The target was a helix-turn-helix domain protein, and the binder an antibody Fv. The starting site was a largely helical surface bearing acidic and nonpolar side chains, together with an adjacent lysine-containing loop. All structures and binding outcomes described here were computational predictions, and none came from an assay.

Target sequence: MPYHFASRKELEDFIQSEVLGVAETLEILGVTYQRLSKLIESGRITPIKSFQKDKLFFRIDVEALAQELKELRKKYRPYDAE

Starting Fv: VH: QVQLVESGGNVVQPGRSLRLSCTASGFKFSKYGMHWVRQAPDKGLEWVAIIRYVDGKQFYADSVKGRFTISRDNSKDTLYLQMNSLRAEDTAVYYCAKRGRSLSGRYDMFVWGQGTTVTVSS VL: DIQMTQSPSTLSASVGDRVTITCRASQSVEYLLAWYQQKPGKAPKLLIYKADDLQSGVPSRFSGSGSGTEFTLTISGLQPDDFATYYCQQYAGSYTFGQGTKVEIK

A model of the two together, with the target as the first chain:
């Protein structure tokens, strides 16, 4: 994925929109922290950086996993997944 | 100075609709996720909904799913809550709240409005 | 859904007391927990985020501790301004609040 930034401001804006912390990742995935922890352990998603009290993820990886999880919910629990 | 001002609270009959507004100032509204939180008289806080800033996705508490719609108009720095099929248990003070961005490490609700009161009674 | 249980529901205390409020999550929320203070007729005010990080402008007599499922808010040397209701909230998915703890003057 080529990344071209004409300014620091453009880079900052990209990072703010395309790099997610744990809380925002949980929102997008529709899962609890315990489920996310298992997804990380199994390699289904990998943080790009980990801190003592947070982890960072690329949005593109989170959205891809979200789509996979959405398809599983439709297959097994289509009526309950609104 | 960051401010959130709610409006549109009213007394309405069950089954009716009401739209709340929250006008934001002092920050770049389009860059932040926004919440609605409510508090029934003499009760605790109950989260209602969030709208995300990047993709506009909305998430709701089970108690309001299918009846309430959160939305935003970034050109007016305004957050909305459309409340349909109102019930007596929806009676509450409704607050809007600002969330931080992922990279700030602030996912908490650290700026709140003063609230607007919705009363649903016959 | 993650349920948050606070205890006690009410406590009576005097100025100068050390008070402790606990919050228990039905499953791990790691460090994704906040504490809020609310006075009658006012909006909640953030005190603590990420379990133990003090919000700017909040007096150092407030402190948070815990991770995972068990969390504590401590007020060391209670002041008159501290008589209020306190809420914990997880933000590890669905943004659930505890039921609240009212701190009253003895």
């Amino acid at each position: 994925m080529p990344y071209h930034f004409a300014s620091r401001k453009e880079l900052e804006d990209f990072i703010q929109s395309e790099v997610l912390g744990v809380a925002e990742t949980l929102e997008i995935l529709g899962v609890t922290y315990q489920r996310l922890s298992k997804l990380i352990e199994s390699g289904r998603i990998t943080p790009i950086k980990s801190f003592q009290k947070d982890k960072l993820f690329f949005r593109i990886d989170v959205e891809a996993l979200a789509q996979e999880l959405k398809e599983l919910r439709k297959k097994y629990r289509p009526y309950d997944a609104e | 100075q960051v401010q959130l001002v709610e409006s549109g609270g009213n007394v309405v009959q069950p089954g009716r609709s009401l739209r709340l507004s929250c006008t934001a100032s002092g920050f770049k509204f389009s860059k932040y996720g926004m919440h609605w939180v409510r508090q029934a008289p003499d009760k605790g806080l109950e989260w209602v909904a969030i709208i995300r800033y990047v993709d506009g996705k909305q998430f709701y508490a089970d108690s309001v799913k299918g009846r309430f719609t959160i939305s935003r108009d970034n050109s007016k720095d305004t957050l909305y809550l459309q409340m349909n099929s109102l019930r007596a248990e929806d009676t509450a003070v409704y607050y809007c709240a600002k969330r931080g961005r992922s990279l700030s490490g602030r996912y908490d609700m650290f700026v709140w409005g003063q609230g607007t009161t919705v009363t649903v009674s016959s | 859904d993650i349920q948050m249980t606070q205890s006690p529901s009410t406590l009576s205390a005097s100025v100068g007391d050390r008070v402790t409020i606990t919050c228990r999550a039905s499953q791990s929320v790691e460090y994704l927990l906040a504490w809020y203070q609310q006075k009658p007729g006012k909006a909640p005010k953030l005190l603590i985020y990420k379990a133990d990080d003090l919000q700017s402008g909040v007096p150092s007599r407030f402190s948070g501790s815990g991770s995972g499922t068990e969390f504590t808010l401590t007020i060391s040397g209670l002041q008159p301004d501290d008589f209020a209701t306190y809420y914990c909230q997880q933000y590890a998915g669905s943004y659930t609040f505890g039921q609240g703890t009212k701190v009253e003057i003895k």

Residues were numbered sequentially along each chain, not by an antibody convention. Each design was compared with the template, the best design up to that point.

With histidine in place of light-chain Asp53, the first design was predicted to bind much more weakly. The aspartate, in CDR-L2, had formed a salt bridge with target Lys53, and the variant had no reliable pose. A mostly neutral histidine presumably could not replace that charge pairing.

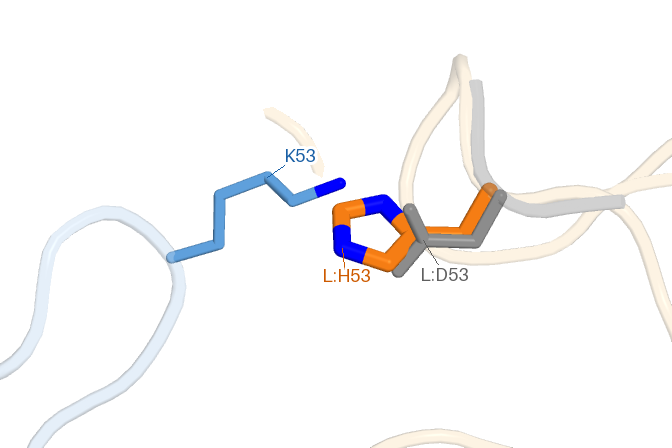
Histidine (orange) in place of light-chain Asp53 (gray), overlaid on the template pose near target Lys53 (blue). Each close-up shows one of several predicted models, with close polar atoms joined by dashes; the discussion ignores those that don't recur across predictions.

Tryptophan in place of light-chain Ala92 gave a far poorer predicted binder. This CDR-L3 alanine had only grazed target Leu26, Thr32 and Tyr33. The variant could not be placed with confidence, suggesting too little room for an indole ring.

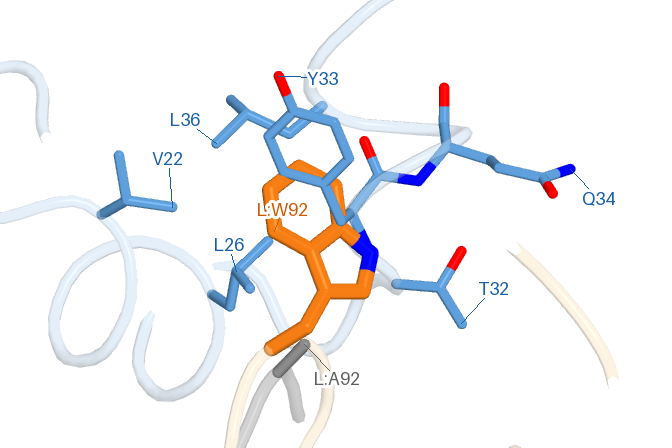
Tryptophan in place of light-chain Ala92, overlaid on the template pose near target Leu26, Thr32 and Tyr33.

Serine in place of heavy-chain Tyr53 was predicted to be tolerated, without gain. Neither residue made a persistent target contact from this CDR-H2 position, which probably explained the indifference. The starting design remained the template.

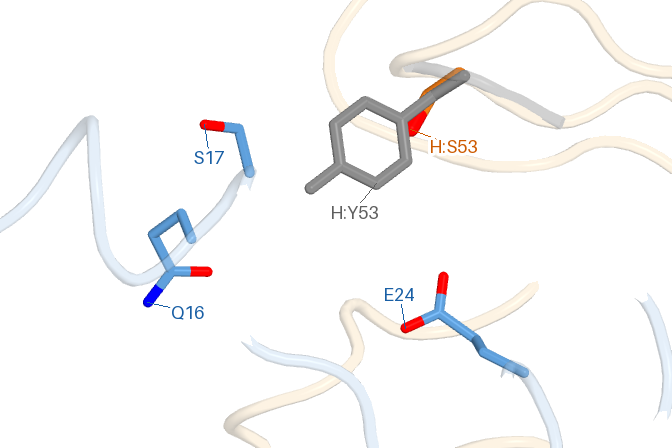
Serine in place of heavy-chain Tyr53, with target Gln16, Ser17 and Glu24.

With glycine in place of heavy-chain Leu103, predicted affinity rose. The CDR-H3 leucine had rested against target Ile15 and Val19, whereas glycine hydrogen-bonded through its backbone to target Glu24. Neighbouring heavy-chain Ser102 lost its contacts with target Leu20 and Gly21. A smaller, more flexible residue may have let the loop settle against the acidic side chain. This design became the template.

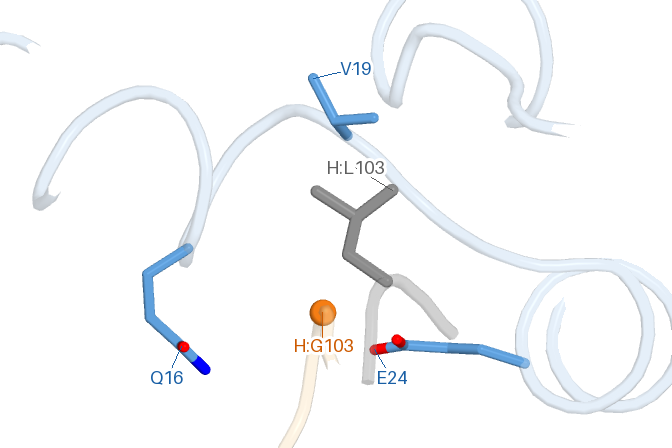
Glycine in place of heavy-chain Leu103, with the old binder overlaid on the new pose near target Gln16, Val19 and Glu24.

A design combining glutamine in place of heavy-chain Tyr53, aspartate in place of heavy-chain Tyr107, histidine in place of light-chain Tyr31 and lysine in place of light-chain Ala92 was predicted to bind far more weakly. In the template these residues had engaged target Arg59, the Ala23–Glu27 surface, Lys53 and the Tyr33 backbone, respectively. No dependable pose emerged, and no single substitution could be blamed.

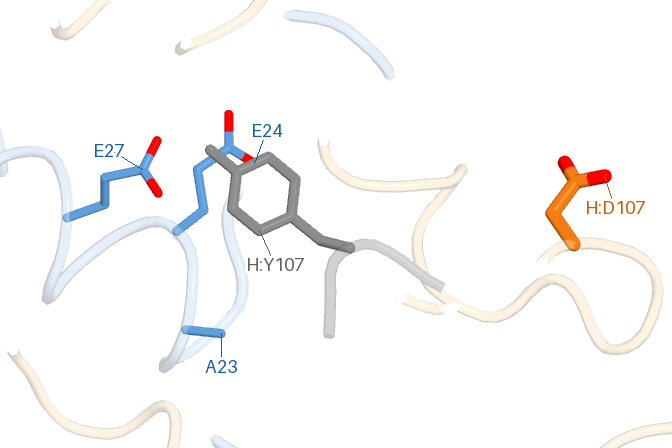
Aspartate in place of heavy-chain Tyr107, overlaid on the template pose near target Ala23, Glu24 and Glu27.

Threonine in place of heavy-chain Ser102 was predicted to be damaging. Serine had hydrogen-bonded to target Glu24; threonine instead touched target Val19 and bonded to its backbone. Heavy-chain Gly103 and Tyr107 also lost contact with Glu24. The added methyl group may have redirected CDR-H3, at a cost that new contacts elsewhere did not repay.

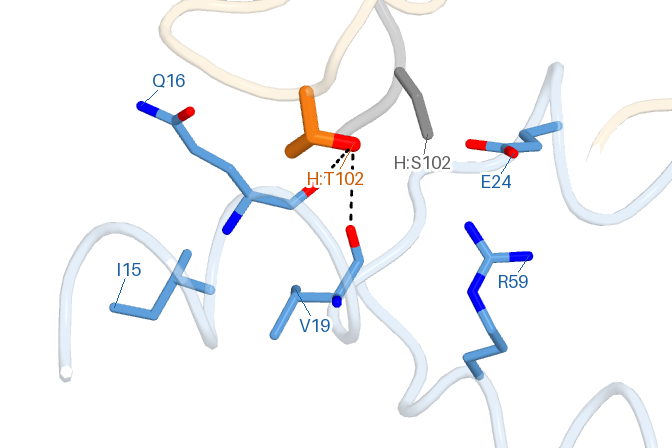
Threonine in place of heavy-chain Ser102, with target Val19 and Glu24.

Predicted affinity fell sharply with tyrosine in place of light-chain Lys50. Tyrosine kept the backbone hydrogen bond to target Lys53 and the packing against target Asp54, but exchanged the salt bridge with Asp54 for a neutral hydrogen bond. Positive charge therefore appeared important here.

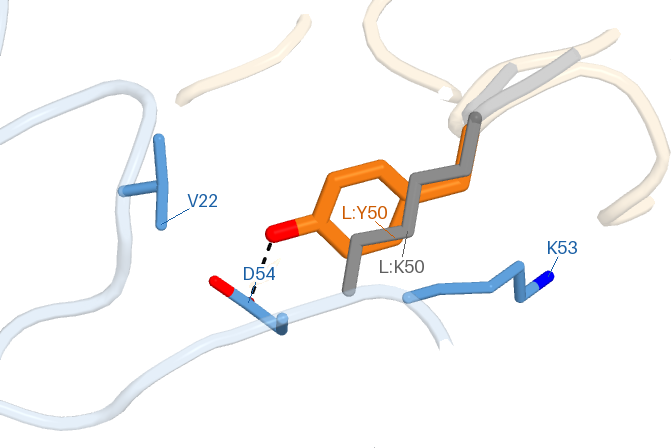
Tyrosine in place of light-chain Lys50, with target Lys53 and Asp54.

Light-chain substitutions of tryptophan in place of Glu30, aspartate in place of Tyr31, histidine in place of Lys50 and asparagine in place of Ala92 together gave a much poorer predicted binder. The original residues had held target Tyr33, Lys53 and Asp54, and the variant lacked a credible pose. Removing the lysine's charge plausibly contributed, although its effect was not isolated.

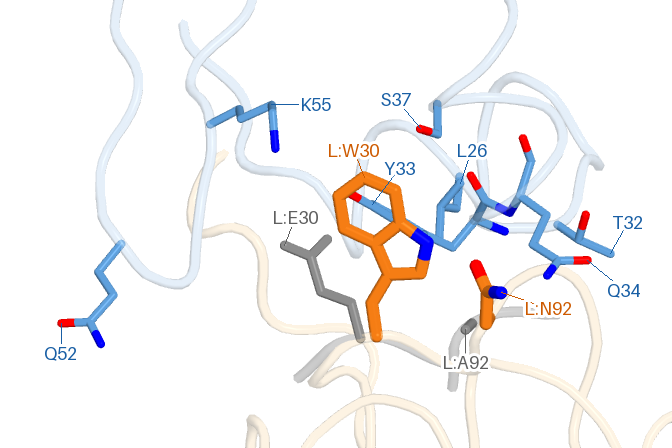
Asparagine in place of light-chain Ala92 and tryptophan in place of light-chain Glu30, overlaid on the template pose near target Thr32, Tyr33 and Gln34.

Phenylalanine in place of both heavy-chain Arg52 and Tyr107, with arginine in place of light-chain Tyr31 and leucine in place of light-chain Ser94, was predicted to be severely damaging. Arg52 had hydrogen-bonded to the backbone of target Glu27 and Ile28, and Tyr107 to the Glu27 side chain; phenylalanine could do neither. Tyr31 had lain against target Lys53, which might repel arginine, while Ser94 had no lasting contact. The pose was uncertain and the causes inseparable.

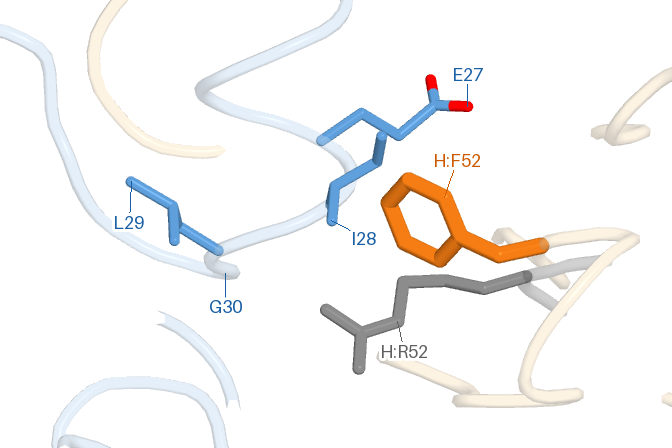
Phenylalanine in place of heavy-chain Arg52, overlaid on the template pose near target Glu27 and Ile28.

A design with heavy-chain glutamate in place of Lys57, leucine in place of Arg99 and serine in place of Gly103, plus serine in place of light-chain Gly93, was predicted to bind more tightly. The pose shifted. Whereas Lys57 had made no steady contact, glutamate lay against target Lys70 and formed a salt bridge with target Arg73, suiting this basic patch. Leu99 packed against target Glu27, replacing a salt bridge, and light-chain Ser93 sat more closely on target Thr32. Heavy-chain positions 102 and 103 lost their hydrogen bonds to target Glu24, while heavy-chain Lys31 gained a salt bridge with target Glu63. The credit could not be divided, and all four substitutions entered the template.

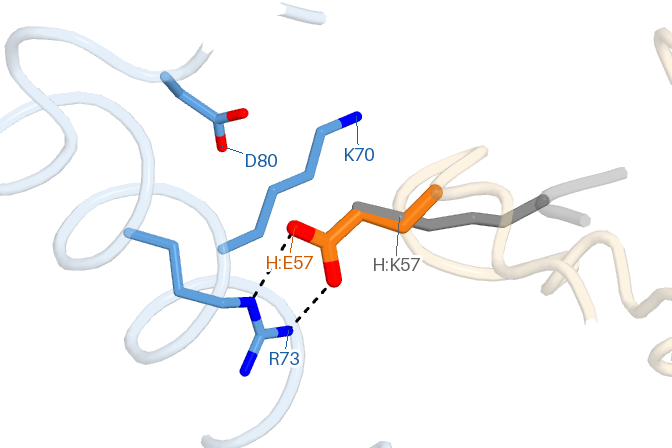
Glutamate in place of heavy-chain Lys57, with target Lys70, Arg73 and Asp80.

Glycine in place of both heavy-chain Asp55 and Met109 was predicted to be advantageous. Position 55 kept its backbone hydrogen bond to target Lys70 while losing side-chain packing, and position 109 made no consistent contact before or after. Heavy-chain Leu99 gained packing against target Glu24. The contacts did not clearly explain the improvement, though the loops may have fitted more easily. Both glycines were carried forward in the template.

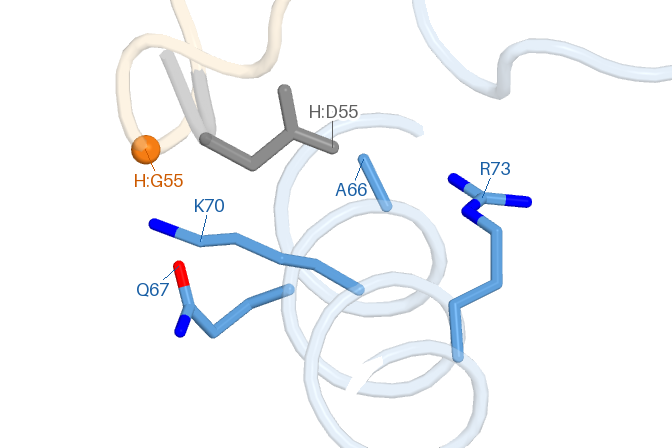
Glycine in place of heavy-chain Asp55, with target Ala66, Gln67, Lys70 and Arg73.

With leucine in place of heavy-chain Tyr53 and proline in place of light-chain Tyr91, predicted affinity fell. By this stage Tyr53 packed against target Ile28 and Glu63 and hydrogen-bonded to target Arg59 and Glu63; leucine retained only the packing. Proline scarcely reached target Ala23, on which Tyr91 had rested, and heavy-chain Lys31 lost its pairing with Glu63. Either substitution could have been responsible.

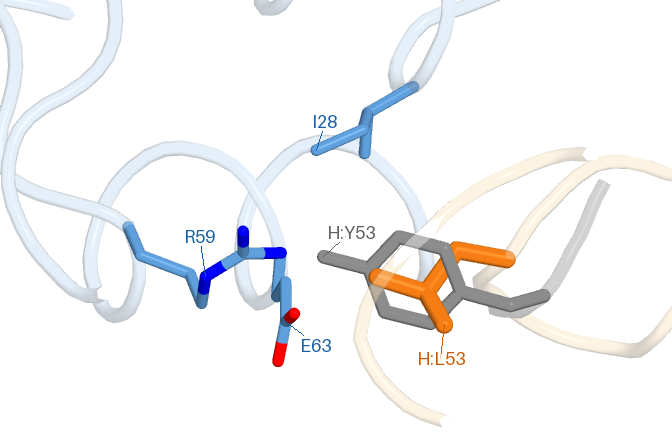
Leucine in place of heavy-chain Tyr53, with target Ile28, Arg59 and Glu63.

Glutamine in place of light-chain Glu30, with phenylalanine in place of light-chain Tyr91, left predicted affinity about the same. Glutamine preserved the packing against target Tyr33. Phenylalanine left target Ala23 and only brushed Leu26, perhaps offset by a new salt bridge between heavy-chain Arg101 and target Glu24. The template was retained.

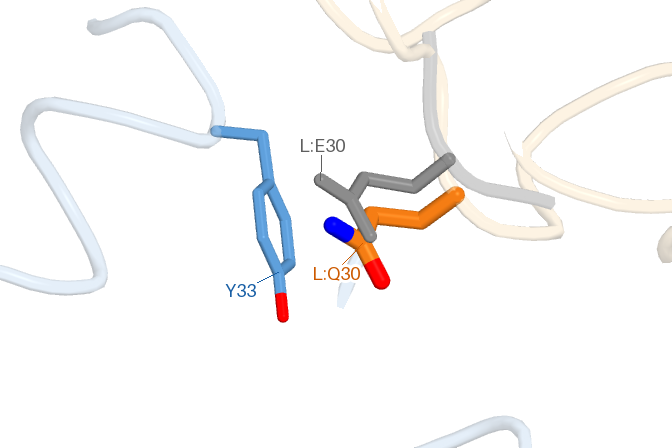
Glutamine in place of light-chain Glu30, with target Tyr33.

Proline in place of light-chain Glu30 was predicted to be tolerated. It too packed against target Tyr33, suggesting that this CDR-L1 contact did not require a charge. Light-chain Leu32 lost contact with target Val22, and the substitution was not adopted.

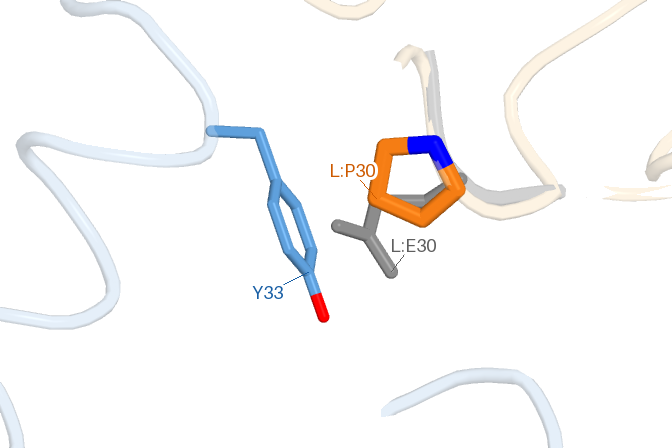
Proline in place of light-chain Glu30, with target Tyr33.

Heavy-chain substitutions of lysine in place of Gln58, tryptophan in place of Leu99, glycine in place of Arg106 and aspartate in place of Tyr107 gave an equivalent predicted binder. Position 58 remained peripheral. Tryptophan covered target Ala23 and Glu27, rather than Glu24 and Glu27. Gly106 replaced glancing contacts with a backbone hydrogen bond to Glu24, while Asp107 lost the tyrosine's packing there. Gains and losses may have cancelled, and the template stood.

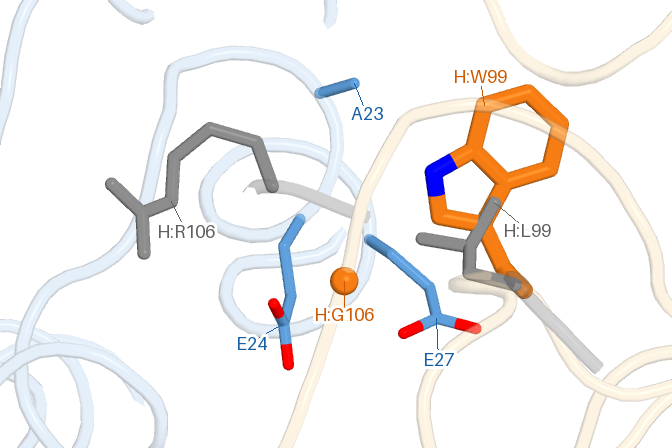
Glycine in place of heavy-chain Arg106 and tryptophan in place of heavy-chain Leu99, with the old binder overlaid on the new pose near target Ala23, Glu24 and Glu27.

Histidine in place of heavy-chain Gly33, with glutamine in place of heavy-chain Arg101, was predicted to weaken binding greatly. Gly33, in CDR-H1, had hydrogen-bonded through its backbone to target Glu27. Histidine contacted target Glu27 and Ile28, but heavy-chain His35, Ile50 and Arg52 lost contacts with Glu27, suggesting crowding. Gln101 also lost the arginine's hold on target Gln16, so either change might have mattered.

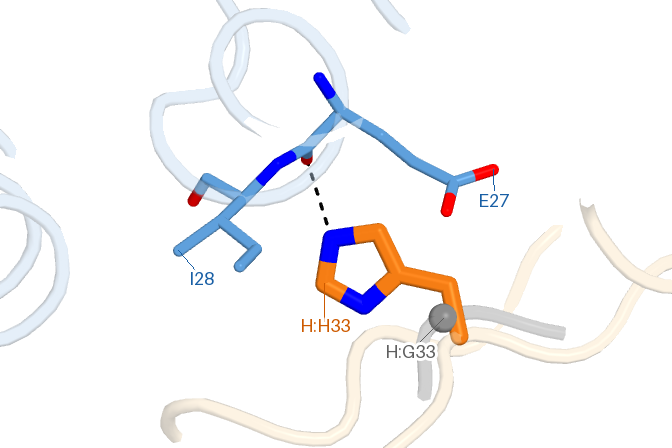
Histidine in place of heavy-chain Gly33, with target Glu27 and Ile28.

A design with histidine in place of heavy-chain Arg101, aspartate in place of heavy-chain Gly105, tyrosine in place of light-chain Asp52 and leucine in place of light-chain Asp53 was a poorer predicted binder. His101 lay against target Glu24 instead of Gln16, and Asp105 lost glycine's marginal contact with Gln16. The light-chain salt bridges to target Lys53 gave way to packing by Tyr52 alone. That loss of charge pairing was a plausible, unisolated cause.

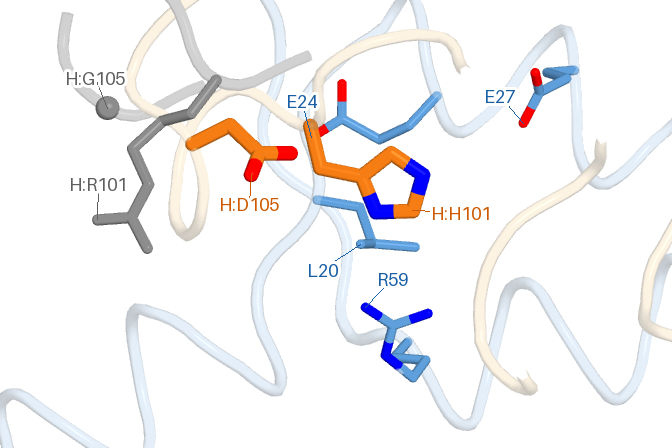
Histidine in place of heavy-chain Arg101 and aspartate in place of heavy-chain Gly105, with the old binder overlaid on the new pose near target Glu24 and Glu27.

The best design overall carried heavy-chain Gly55, Glu57, Leu99, Ser103 and Gly109, and light-chain Ser93. It was predicted to bind far more tightly than the starting Fv, with a confidently modelled interface.

Final Fv: VH: QVQLVESGGNVVQPGRSLRLSCTASGFKFSKYGMHWVRQAPDKGLEWVAIIRYVGGEQFYADSVKGRFTISRDNSKDTLYLQMNSLRAEDTAVYYCAKLGRSSSGRYDGFVWGQGTTVTVSS VL: DIQMTQSPSTLSASVGDRVTITCRASQSVEYLLAWYQQKPGKAPKLLIYKADDLQSGVPSRFSGSGSGTEFTLTISGLQPDDFATYYCQQYASSYTFGQGTKVEIK

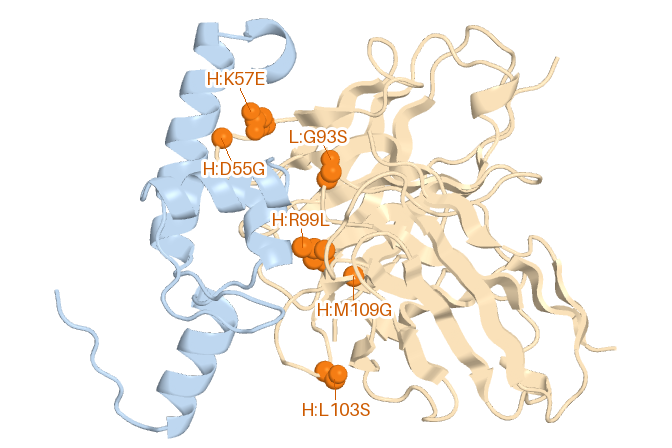
The final complex, with the target in pale blue, the binder in pale orange and side chains differing from the start as orange spheres.

The predictions favored complementary charges at the target loop: light-chain Asp53, accompanied by Asp52, against target Lys53, and light-chain Lys50 against target Asp54. Around target Glu27, they favored keeping heavy-chain Gly33 small, with His35 and Arg52 supplying hydrogen bonds and Ile50 and Leu99 supplying packing. The best model also used heavy-chain Tyr53 and Lys31 as polar partners for target Arg59 and Glu63, heavy-chain Arg101 for target Gln16, and an acidic heavy-chain residue 57 for target Lys70 and Arg73, although none of these was tested alone in that pose. Small residues were preferred at heavy-chain 103 and light-chain 92, whereas light-chain 30 accepted glutamate, glutamine or proline against target Tyr33. The changes to avoid, according to the predictions, were neutralizing the CDR-L2 charges, placing threonine at heavy-chain 102, and adding bulk at light-chain 92 or, less certainly, heavy-chain 33.